Reading a Designed Minibinder Against Galactose Oxidase

Let us begin with the two partners. The target is a galactose oxidase from a Candidatus Rokubacteria bacterium, and the chain used here may be only one domain of it. The binder is a minibinder of 65 residues.

Target sequence: MGGRLYVAGGYTGGRVSWTVQRTVYEYDDARSSWATRAPLRMARGGLAMVALGGRLHVVGGSSEGATNAHEVYDPAADRWSEAPPMPTARDHLTAVAFQGRLWAIGGRTSFMGTQYPTVEIFDPATDAWSTGTPLPVGRGGLAAAVLGDAVFVFGGEAPLRIFSATEMYEVAGNRWIGKDPMRTPRHGIGAVAVGGKIYLPGGATEPGFARTDVNEAYSP

Starting design: MTAKSFPKSGELIDKSKDDDIEIKVFRLPDFDIVLIFRDDKLKAAAPSSKEGSTYAKDATVALLK

Folding the sequences together gives this model.
Amino acid sequence: MGGRLYVAGGYTGGRVSWTVQRTVYEYDDARSSWATRAPLRMARGGLAMVALGGRLHVVGGSSEGATNAHEVYDPAADRWSEAPPMPTARDHLTAVAFQGRLWAIGGRTSFMGTQYPTVEIFDPATDAWSTGTPLPVGRGGLAAAVLGDAVFVFGGEAPLRIFSATEMYEVAGNRWIGKDPMRTPRHGIGAVAVGGKIYLPGGATEPGFARTDVNEAYSP
Amino acid sequence: MTAKSFPKSGELIDKSKDDDIEIKVFRLPDFDIVLIFRDDKLKAAAPSSKEGSTYAKDATVALLK
Repeated sequence: MGGRLYVAGGYTGGRVSWTVQRTVYEYDDARSSWATRAPLRMARGGLAMVALGGRLHVVGGSSEGATNAHEVYDPAADRWSEAPPMPTARDHLTAVAFQGRLWAIGGRTSFMGTQYPTVEIFDPATDAWSTGTPLPVGRGGLAAAVLGDAVFVFGGEAPLRIFSATEMYEVAGNRWIGKDPMRTPRHGIGAVAVGGKIYLPGGATEPGFARTDVNEAYSP
Repeated sequence: MTAKSFPKSGELIDKSKDDDIEIKVFRLPDFDIVLIFRDDKLKAAAPSSKEGSTYAKDATVALLK
């Protein structure tokens, strides 16, 4: 049995200009093919999407600037609905589902703008946002994954640096703890937990849109 | 979903392996995507930042189980 895979938003275009997308694709396992689904209500890139409670949550991103918009997808109805927005508008944030809640982590207002250490947590049971313990240093283009009972955050960038930092949220102490950094500082990465490791495919080693083929695995 | 069945419409542009974990990068007409399989089953996905990717930059990805 397989899950359903979704890809949403982003920027498309070429070397000259970029267009912000509303497009949502679902992989149809029965037909071994992709299908278009109801588009996002707001076009955005640098957004985050998390599966939580049988639905998809999309938060943040950029269109004509960073947004705090929050949309929820009901796959049975093929419909996006508005949900309570994040308190802080930001793009190039990351997000995870952790302990039944949506964690929106980091991000920025623009490449040269504010780089947020902000963690905001949405509880679907109360339909409300709260503030979590912020990251030690604000950054965008970071990645996060859940492994065991901890949230891990990797990499990212600010105007004059690219982070190699790995930080783990420790529930018992309600704090972020520094862990072994990535071998290569990177931003624009993904982070996925599989088989007791976190895989960090790709990313970029220079500020902006520079890219690399580096793949890493983190073992706690 | 299985590594052998996915995706018929995409081009496999990179792959790697770590023990029983297989990582594949696919280029589709409108986006690139990283898929991570364990024991031939899709376990996770991430957006692609592979060099040369020009479609759906900074898109987001999720697997709904």

Every structure and every effect on binding discussed here is computed; none has been measured.

How does the starting design sit? Its fifth strand lies along a strand of the target, with backbone hydrogen bonds from the binder's Thr60, Ala62 and Leu64 to the target's Ala8, Tyr6 and Arg4. Just before that strand, the binder's Asp58 hydrogen-bonds to the target's His92. In the middle, the binder's Leu28, Phe31 and Ile33 pack against a patch that includes the target's Tyr25 and Trp34. At the far side, the binder's Asp18 forms a salt bridge with the target's Lys197, while Ile21 and Ile36 rest on Val194 and Tyr199.

Each trial changes the best design so far, which we call the parent, and is compared with it. At first, the parent is the starting design.

1. Problem: Position 33 of the binder lies in its third strand. Is predicted binding impaired by I33W? Solution: Yes, it is predicted to be impaired. In the parent, Ile33 packs on the target's Leu5 and Trp34, and Trp33 packs on the same two residues. The losses are elsewhere: the binder's Met1 leaves Tyr27, Lys8 leaves Ser32, and Asp30 gives up its hydrogen bond to Tyr25. Perhaps the much larger tryptophan crowds a place that isoleucine already fills. The parent stays as it was.

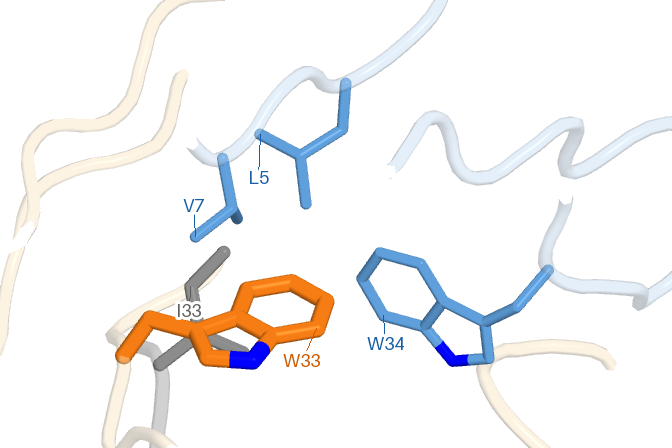
Close-up of I33W, with the old side chain in gray, the new one in orange, and the target's Leu5, Val7 and Trp34 in blue. Throughout, dashed lines are the polar contacts of just the one model drawn; the text counts only contacts that most of the models share.

2. Problem: Two substitutions come together, I21E in the second strand and D30G in the loop after it. Characterise their joint effect on predicted binding to the target. Solution: Unfavourable: binding is predicted to suffer. Ile21 packs on the target's Val194 and Tyr199, and Asp30 both packs on and hydrogen-bonds to Tyr25. Neither Glu21 nor Gly30 is placed reliably by the prediction, so those contacts cannot be counted on. A charged glutamate is probably a poor stand-in for a greasy isoleucine beside valine, but the pair does not tell us which change does the harm. The parent is unchanged.

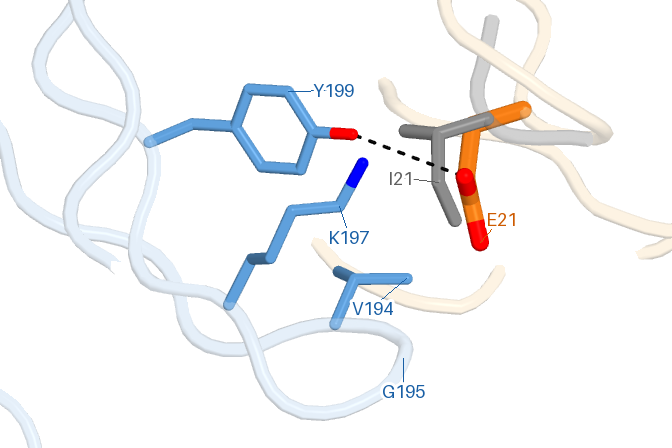
Close-up of I21E, with the target's Val194, Gly195, Lys197 and Tyr199 drawn.

3. Problem: Consider A59V, in the loop leading into the fifth strand, together with A62V, within that strand. Does the pair cost us anything in predicted binding to the target? Solution: No, it gains binding, and by a large predicted margin. Val62 keeps the backbone pairing with the target's Tyr6 and the packing on Met49, while Val59, like Ala59, makes only light contact around Val7 to Gly10. The whole pose shifts: the binder's Phe26 now packs on Tyr27 and Trp34, and Leu28 adds Tyr25, while Met1, Phe6 and Lys8 let go of the target. Valine's larger hydrophobic side chain may favour this arrangement, though the credit cannot be divided between the two. The double variant becomes the parent.

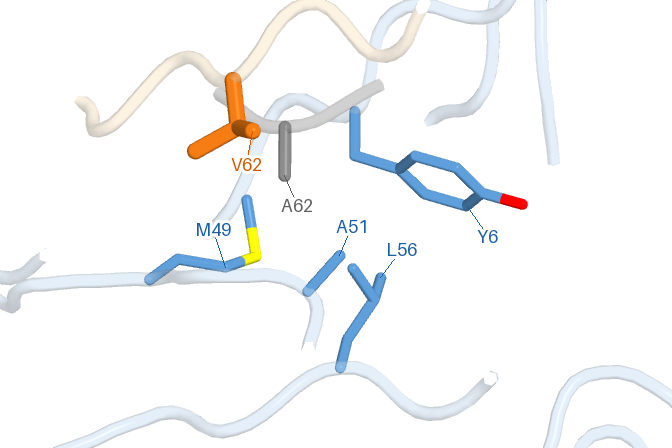
Close-up of A62V, with the target's Tyr6, Met49, Ala51 and Leu56 drawn.

4. Problem: Position 28 is in the second strand, facing the target's aromatic patch. Label the L28I variant as gain, loss, or neutral with respect to predicted binding. Solution: Loss, and a large one by prediction. Leu28 packs on the target's Tyr25 and Trp34; Ile28 keeps only Trp34. The pose shifts, Phe26 loses Tyr27 and Trp34, and Pro29 loses Tyr25. Met1 picks up Arg4, Leu5 and Asp29, evidently without making up the difference. The two side chains are equal in size and greasiness, so their different branching may be what matters. The parent is kept.

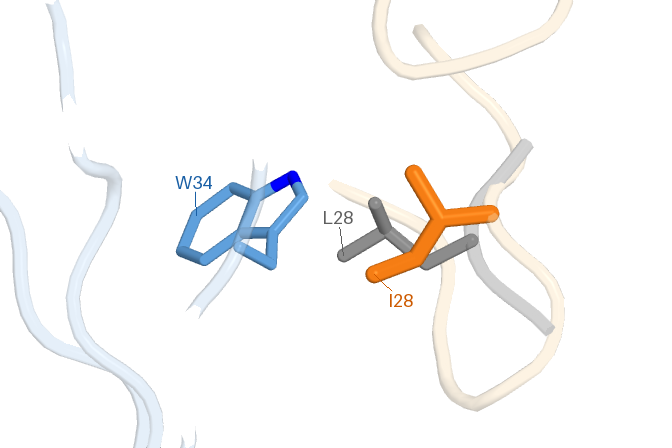
Close-up of L28I, the old binder laid onto the new pose, with the target's Trp34 drawn.

5. Problem: Next door, in the loop, sits Pro29. What does P29N do to the binder's predicted affinity for the target? Solution: It lowers it, by a large predicted margin. Pro29 packs on the target's Tyr25, whereas Asn29 has no lasting contact with the target. In the shifted pose, Phe26 loses Tyr27 and Trp34, and Leu28 loses Tyr25. New contacts from the binder's Met1 and Ser5 to Tyr27, and from Asp18 to Tyr199, do not compensate. A polar asparagine is likely a weaker partner for the tyrosine ring than proline. The parent is retained.

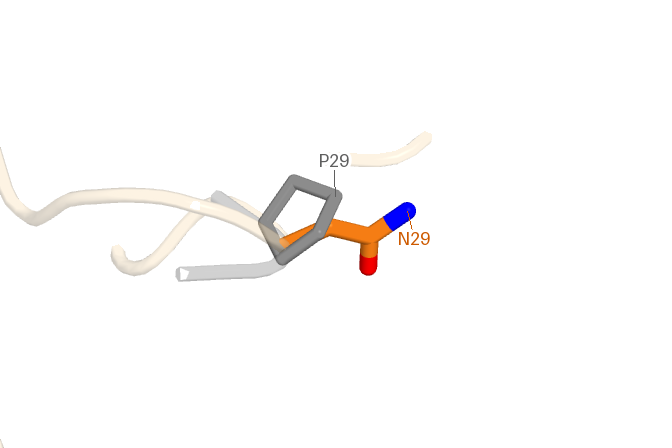
Close-up of P29N, the old binder laid onto the new pose, with no target residue near enough to be drawn.

6. Problem: F31M in the third strand is joined by L63F in the fifth. Would you kindly tell me whether this double variant is a gain or a loss for predicted binding, in your view? Solution: Seemingly a loss, by prediction. Phe31 packs on the target's Thr12 and Tyr25; Met31 packs on Val7 instead, in a shifted pose. At position 63, leucine and phenylalanine both pack on Leu5. Losing an aromatic ring beside Tyr25 may hurt, but the two substitutions are not separated. The parent stands.

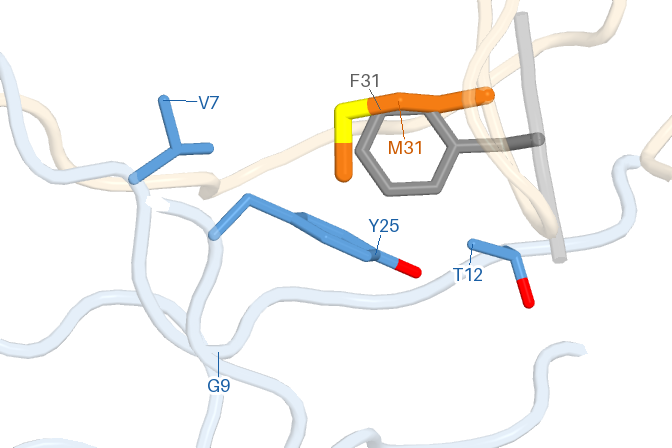
Close-up of F31M, with the target's Val7, Gly9, Thr12 and Tyr25 drawn.

7. Problem: Gly10 lies in the binder's early loop. Is predicted binding impaired by G10L? Solution: Yes, it is predicted to be greatly impaired. Glycine and leucine alike have only a slight brush with the target's Trp34, so the contacts at this position do not explain the result. What changes is the pose: Phe26 loses Tyr27 and Trp34, and Leu28 loses Tyr25, while Asp18 and Ile23 move onto Tyr199 and Phe31 onto Val7. Leucine's added bulk may not be tolerated here. We keep the parent.

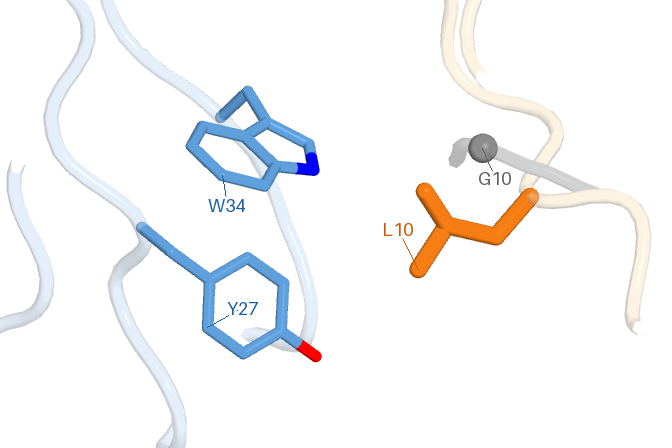
Close-up of G10L, the old binder laid onto the new pose, with the target's Tyr27 and Trp34 drawn.

8. Problem: Thr60 lies in the fifth strand, between the two valines of the parent. Characterise the effect of T60A on predicted binding to the target. Solution: Favourable: binding is predicted to improve. Thr60 pairs with the target's Ala8 through its backbone, and its side chain hydrogen-bonds to the backbone of Leu47. Ala60 keeps the pairing but gives up the side-chain bond. It packs on Leu47 and Met49, while Val59 gains Val7 and Val62 gains Val50. The smaller alanine may let these neighbours pack better. This variant is carried forward as the parent.

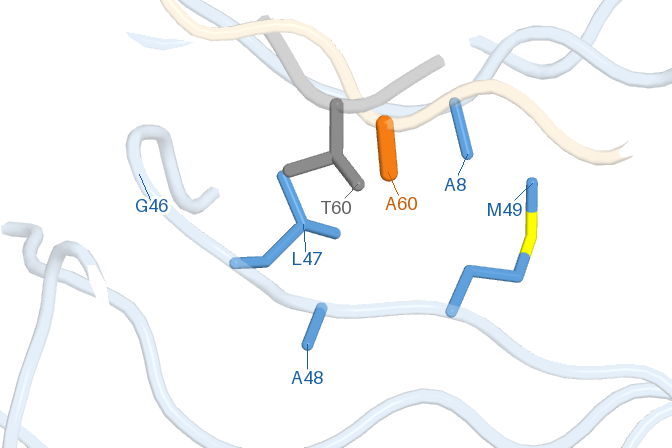
Close-up of T60A, with the target's Ala8, Gly46, Leu47, Ala48 and Met49 drawn.

9. Problem: Two loop positions change at once, through G10Q and S48V. Does the pair cost us anything in predicted binding to the target? Solution: Yes, binding is lost, and the predicted loss is large. Gln10 has no lasting contact with the target, and Val48 only grazes Pro201 and Gly202, where Ser48 had nothing steady. The pose shifts, Phe26 loses Tyr27 and Trp34, and Leu28 loses Tyr25. Met1 gains Leu5, Tyr27 and Asp29. Glutamine's size at position 10 may contribute, but the pair leaves the blame undivided. The parent remains.

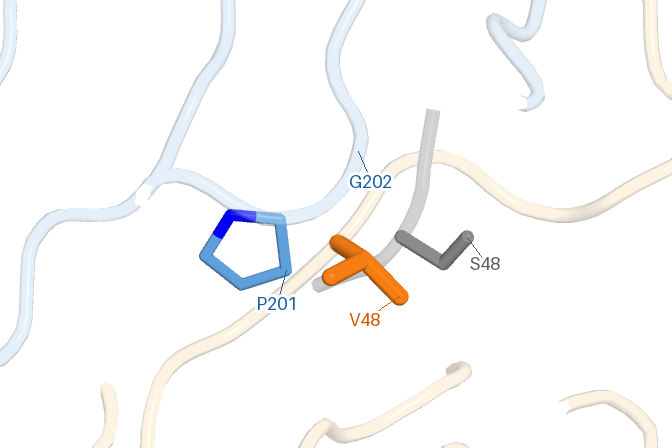
Close-up of S48V, the old binder laid onto the new pose, with the target's Pro201 and Gly202 drawn.

10. Problem: G10Q appears again, now with K57P in the loop before the fifth strand. Label the double variant as gain, loss, or neutral with respect to predicted binding. Solution: Loss, again a large one by prediction. Lys57 pairs with the target's Tyr11 through its backbone and packs on Tyr11 and Trp18. Pro57 has neither contact, only a faint one with Gly188. Leu28 and Pro29 lose Tyr25, as does Asp30's hydrogen bond. Proline is shorter than lysine and may not offer the same packing, but Gln10 is changed too. The parent is untouched.

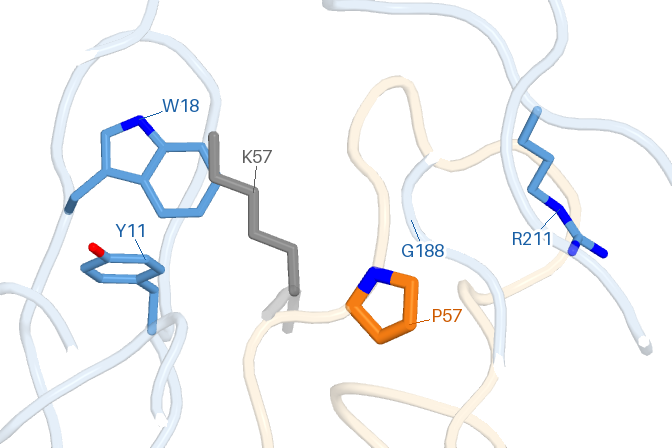
Close-up of K57P, with the target's Tyr11, Trp18, Gly188 and Arg211 drawn.

11. Problem: Met1, at the start of the chain, has no steady contact with the target in the parent. What does M1L do to the binder's predicted affinity? Solution: It lowers it. Leu1 packs on the target's Tyr27 and Asp29, and Ser5 hydrogen-bonds to both. Yet the pose shifts, and Phe26 loses Tyr27 and Trp34 while Leu28 loses Tyr25. The new contacts seem to be a poor exchange for that hydrophobic packing. The parent holds its place.

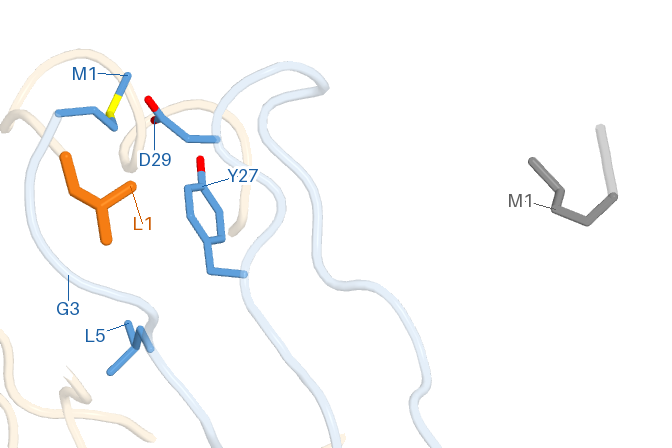
Close-up of M1L, the old binder laid onto the new pose, with the target's Met1, Gly3, Leu5, Tyr27 and Asp29 drawn.

12. Problem: Phe6 sits in the early loop. Would you kindly tell me whether the F6Q variant is a gain or a loss for predicted binding, in your view? Solution: Seemingly neither; the prediction is a wash. Phe6 has no steady contact with the target in the parent, and Gln6 has none either. With no target partner to lose, the change from aromatic to polar probably matters little. The parent is not replaced.

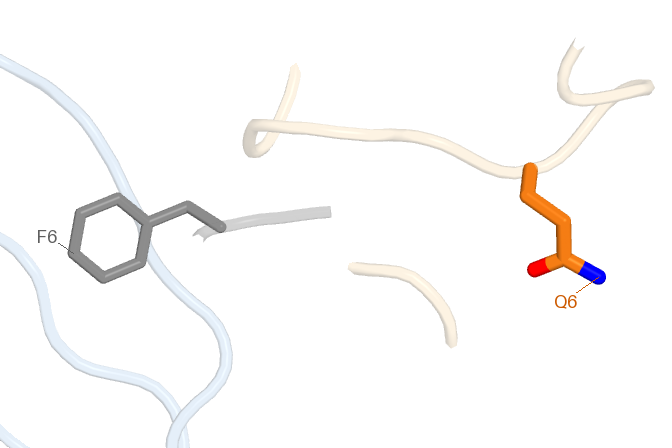
Close-up of F6Q, the old binder laid onto the new pose, with no target residue near enough to be drawn.

13. Problem: M1L returns, accompanied by I21V in the second strand. Is predicted binding impaired by the pair? Solution: Yes, it is predicted to be impaired. Val21 packs on the target's Val194 and Tyr199, where the parent's Ile21 has no steady contact. Leu1 and Ser5 again engage Tyr27 and Asp29, and Phe26 and Leu28 again lose their aromatic partners. M1L alone already gives a loss, so the added valine contacts evidently do not rescue it; the effect of I21V by itself remains unknown. The parent stays.

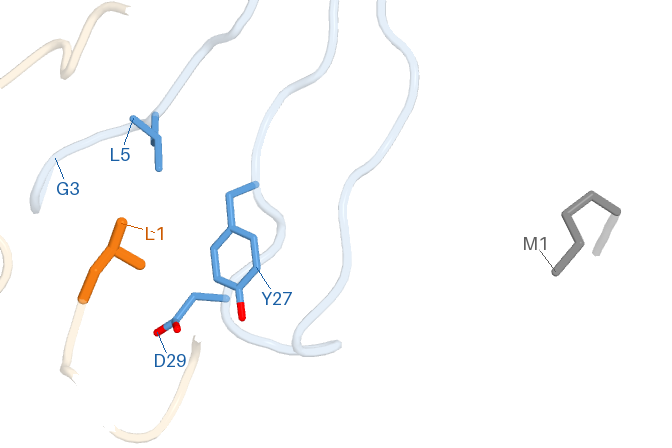
Close-up of M1L, the old binder laid onto the new pose, with the target's Gly3, Leu5, Tyr27 and Asp29 drawn.

14. Problem: Now K57P stands alone. Characterise its effect on predicted binding to the target. Solution: Unfavourable: binding is predicted to suffer. The backbone pairing with the target's Tyr11 and the packing on Tyr11 and Trp18 disappear, and Pro57 packs on Gly188. Phe26 loses Tyr27 and Trp34, and Leu28 loses Tyr25, although Met1, Ser5 and Pro7 reach Tyr27. So this substitution is enough for a loss without any change at position 10, perhaps because proline lacks lysine's long side chain. The parent is preserved.

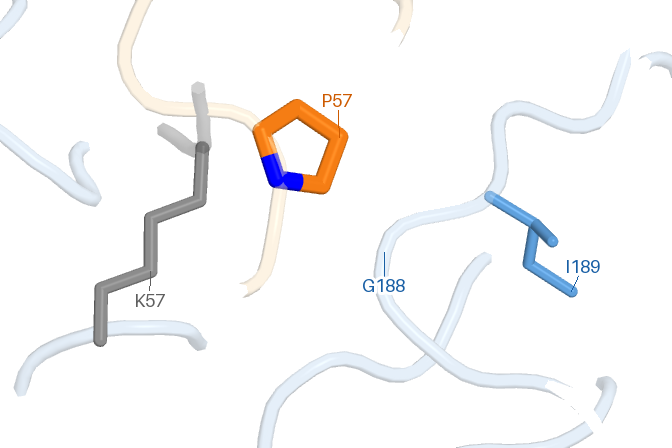
Close-up of K57P, the old binder laid onto the new pose, with the target's Gly188 and Ile189 drawn.

15. Problem: G10Q is combined with I36F in the third strand. Does the pair cost us anything in predicted binding to the target? Solution: Yes, binding is predicted to be lost. Ile36 packs on the target's Phe209; Phe36 packs on Val192, Val194, Tyr199 and Pro201. Asp18 also forms a salt bridge with Lys197. But Leu28 and Pro29 lose Tyr25, and so does Asp30's hydrogen bond. The larger phenylalanine may favour the far side at the expense of the centre, though Gln10 may share the blame. The parent is kept.

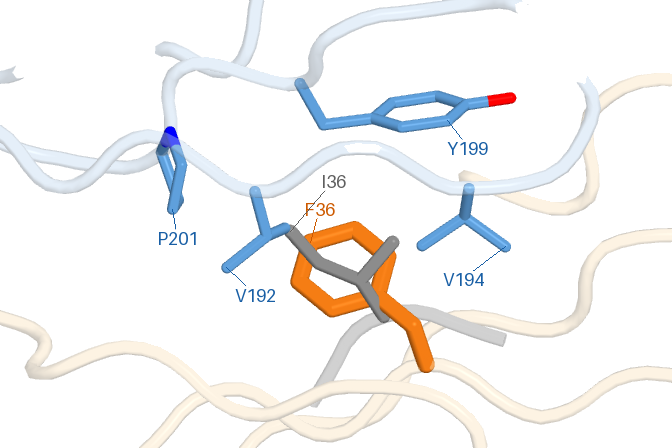
Close-up of I36F, the old binder laid onto the new pose, with the target's Val192, Val194, Tyr199 and Pro201 drawn.

16. Problem: Back to the early loop. Label the F6N variant as gain, loss, or neutral with respect to predicted binding. Solution: Neutral, by prediction. Asn6, like Phe6, has no steady contact with the target. A small polar side chain is apparently as acceptable here as a large aromatic one. The parent does not change.

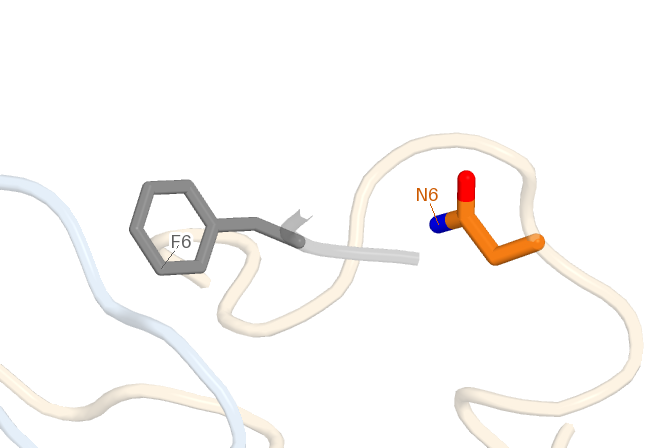
Close-up of F6N, the old binder laid onto the new pose, with no target residue near enough to be drawn.

17. Problem: Asp58 sits just before the fifth strand. What does D58L do to the binder's predicted affinity for the target? Solution: It lowers it. Leu58 keeps the backbone pairing with the target's Gly46 and packs around Tyr11, Gly45 and His92, but the hydrogen bond to His92 is gone. The pose shifts, and Phe26 and Leu28 lose contacts with Tyr25, Tyr27 and Trp34. Leucine's nonpolar side chain cannot replace aspartate's hydrogen bond, which may be part of the cost. The parent survives.

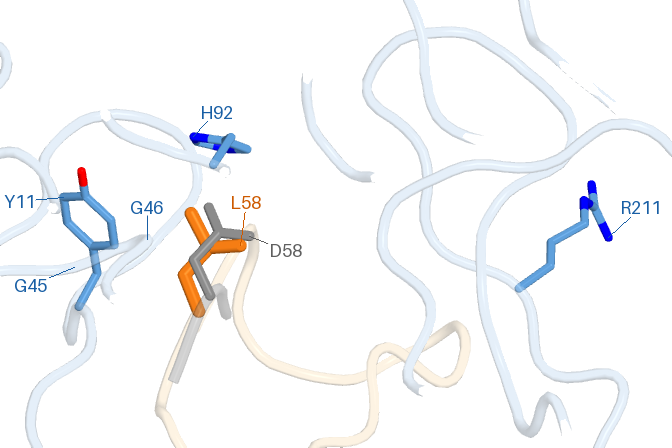
Close-up of D58L, with the target's Tyr11, Gly45, Gly46, His92 and Arg211 drawn.

The overall best is therefore the starting design with A59V, T60A and A62V, predicted to bind far better than the start.

Final design: MTAKSFPKSGELIDKSKDDDIEIKVFRLPDFDIVLIFRDDKLKAAAPSSKEGSTYAKDVAVVLLK

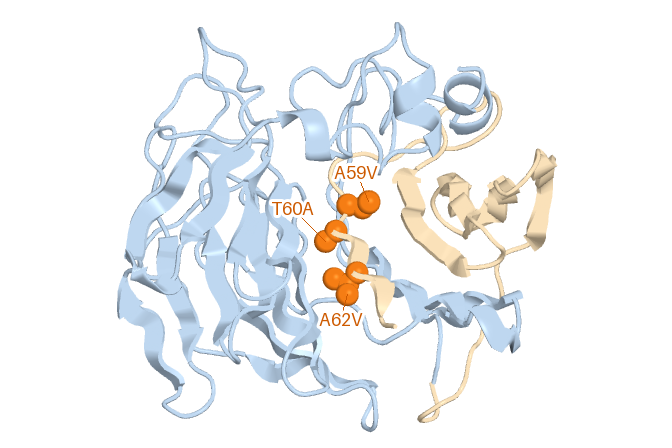
The whole final complex, with the target in pale blue, the binder in pale orange, and the side chains that differ from the start as orange spheres.

What, then, does this target want from a binder? The predictions favor a hydrophobic centre facing the target's Tyr25, Tyr27 and Trp34. Phe26, Leu28 and Pro29 serve it in the final design, and the losses from L28I and P29N suggest that shape and polarity both matter. Phe31 also belongs to this centre, though its replacement was tested only alongside another change. Isoleucine at 33 is favored over tryptophan, a comparison made only in the starting design.

Along the edge, the fifth strand should keep its backbone pairing with the target's Arg4, Tyr6 and Ala8. Small or medium hydrophobic side chains suit it: valine at 59 and 62, as a pair, and alanine at 60. Before it, the predictions favor Lys57 near Tyr11 and Trp18, and Asp58 with its hydrogen bond to His92.

What should be avoided? Leucine at position 10, certainly by these predictions; glutamine there appears only in losing pairs. Leucine at position 1 is also disfavored, while position 6 tolerates glutamine or asparagine. Above all, be wary of counting new contacts: those gained at the start of the chain or on the far side repeatedly fail to offset a disturbed centre.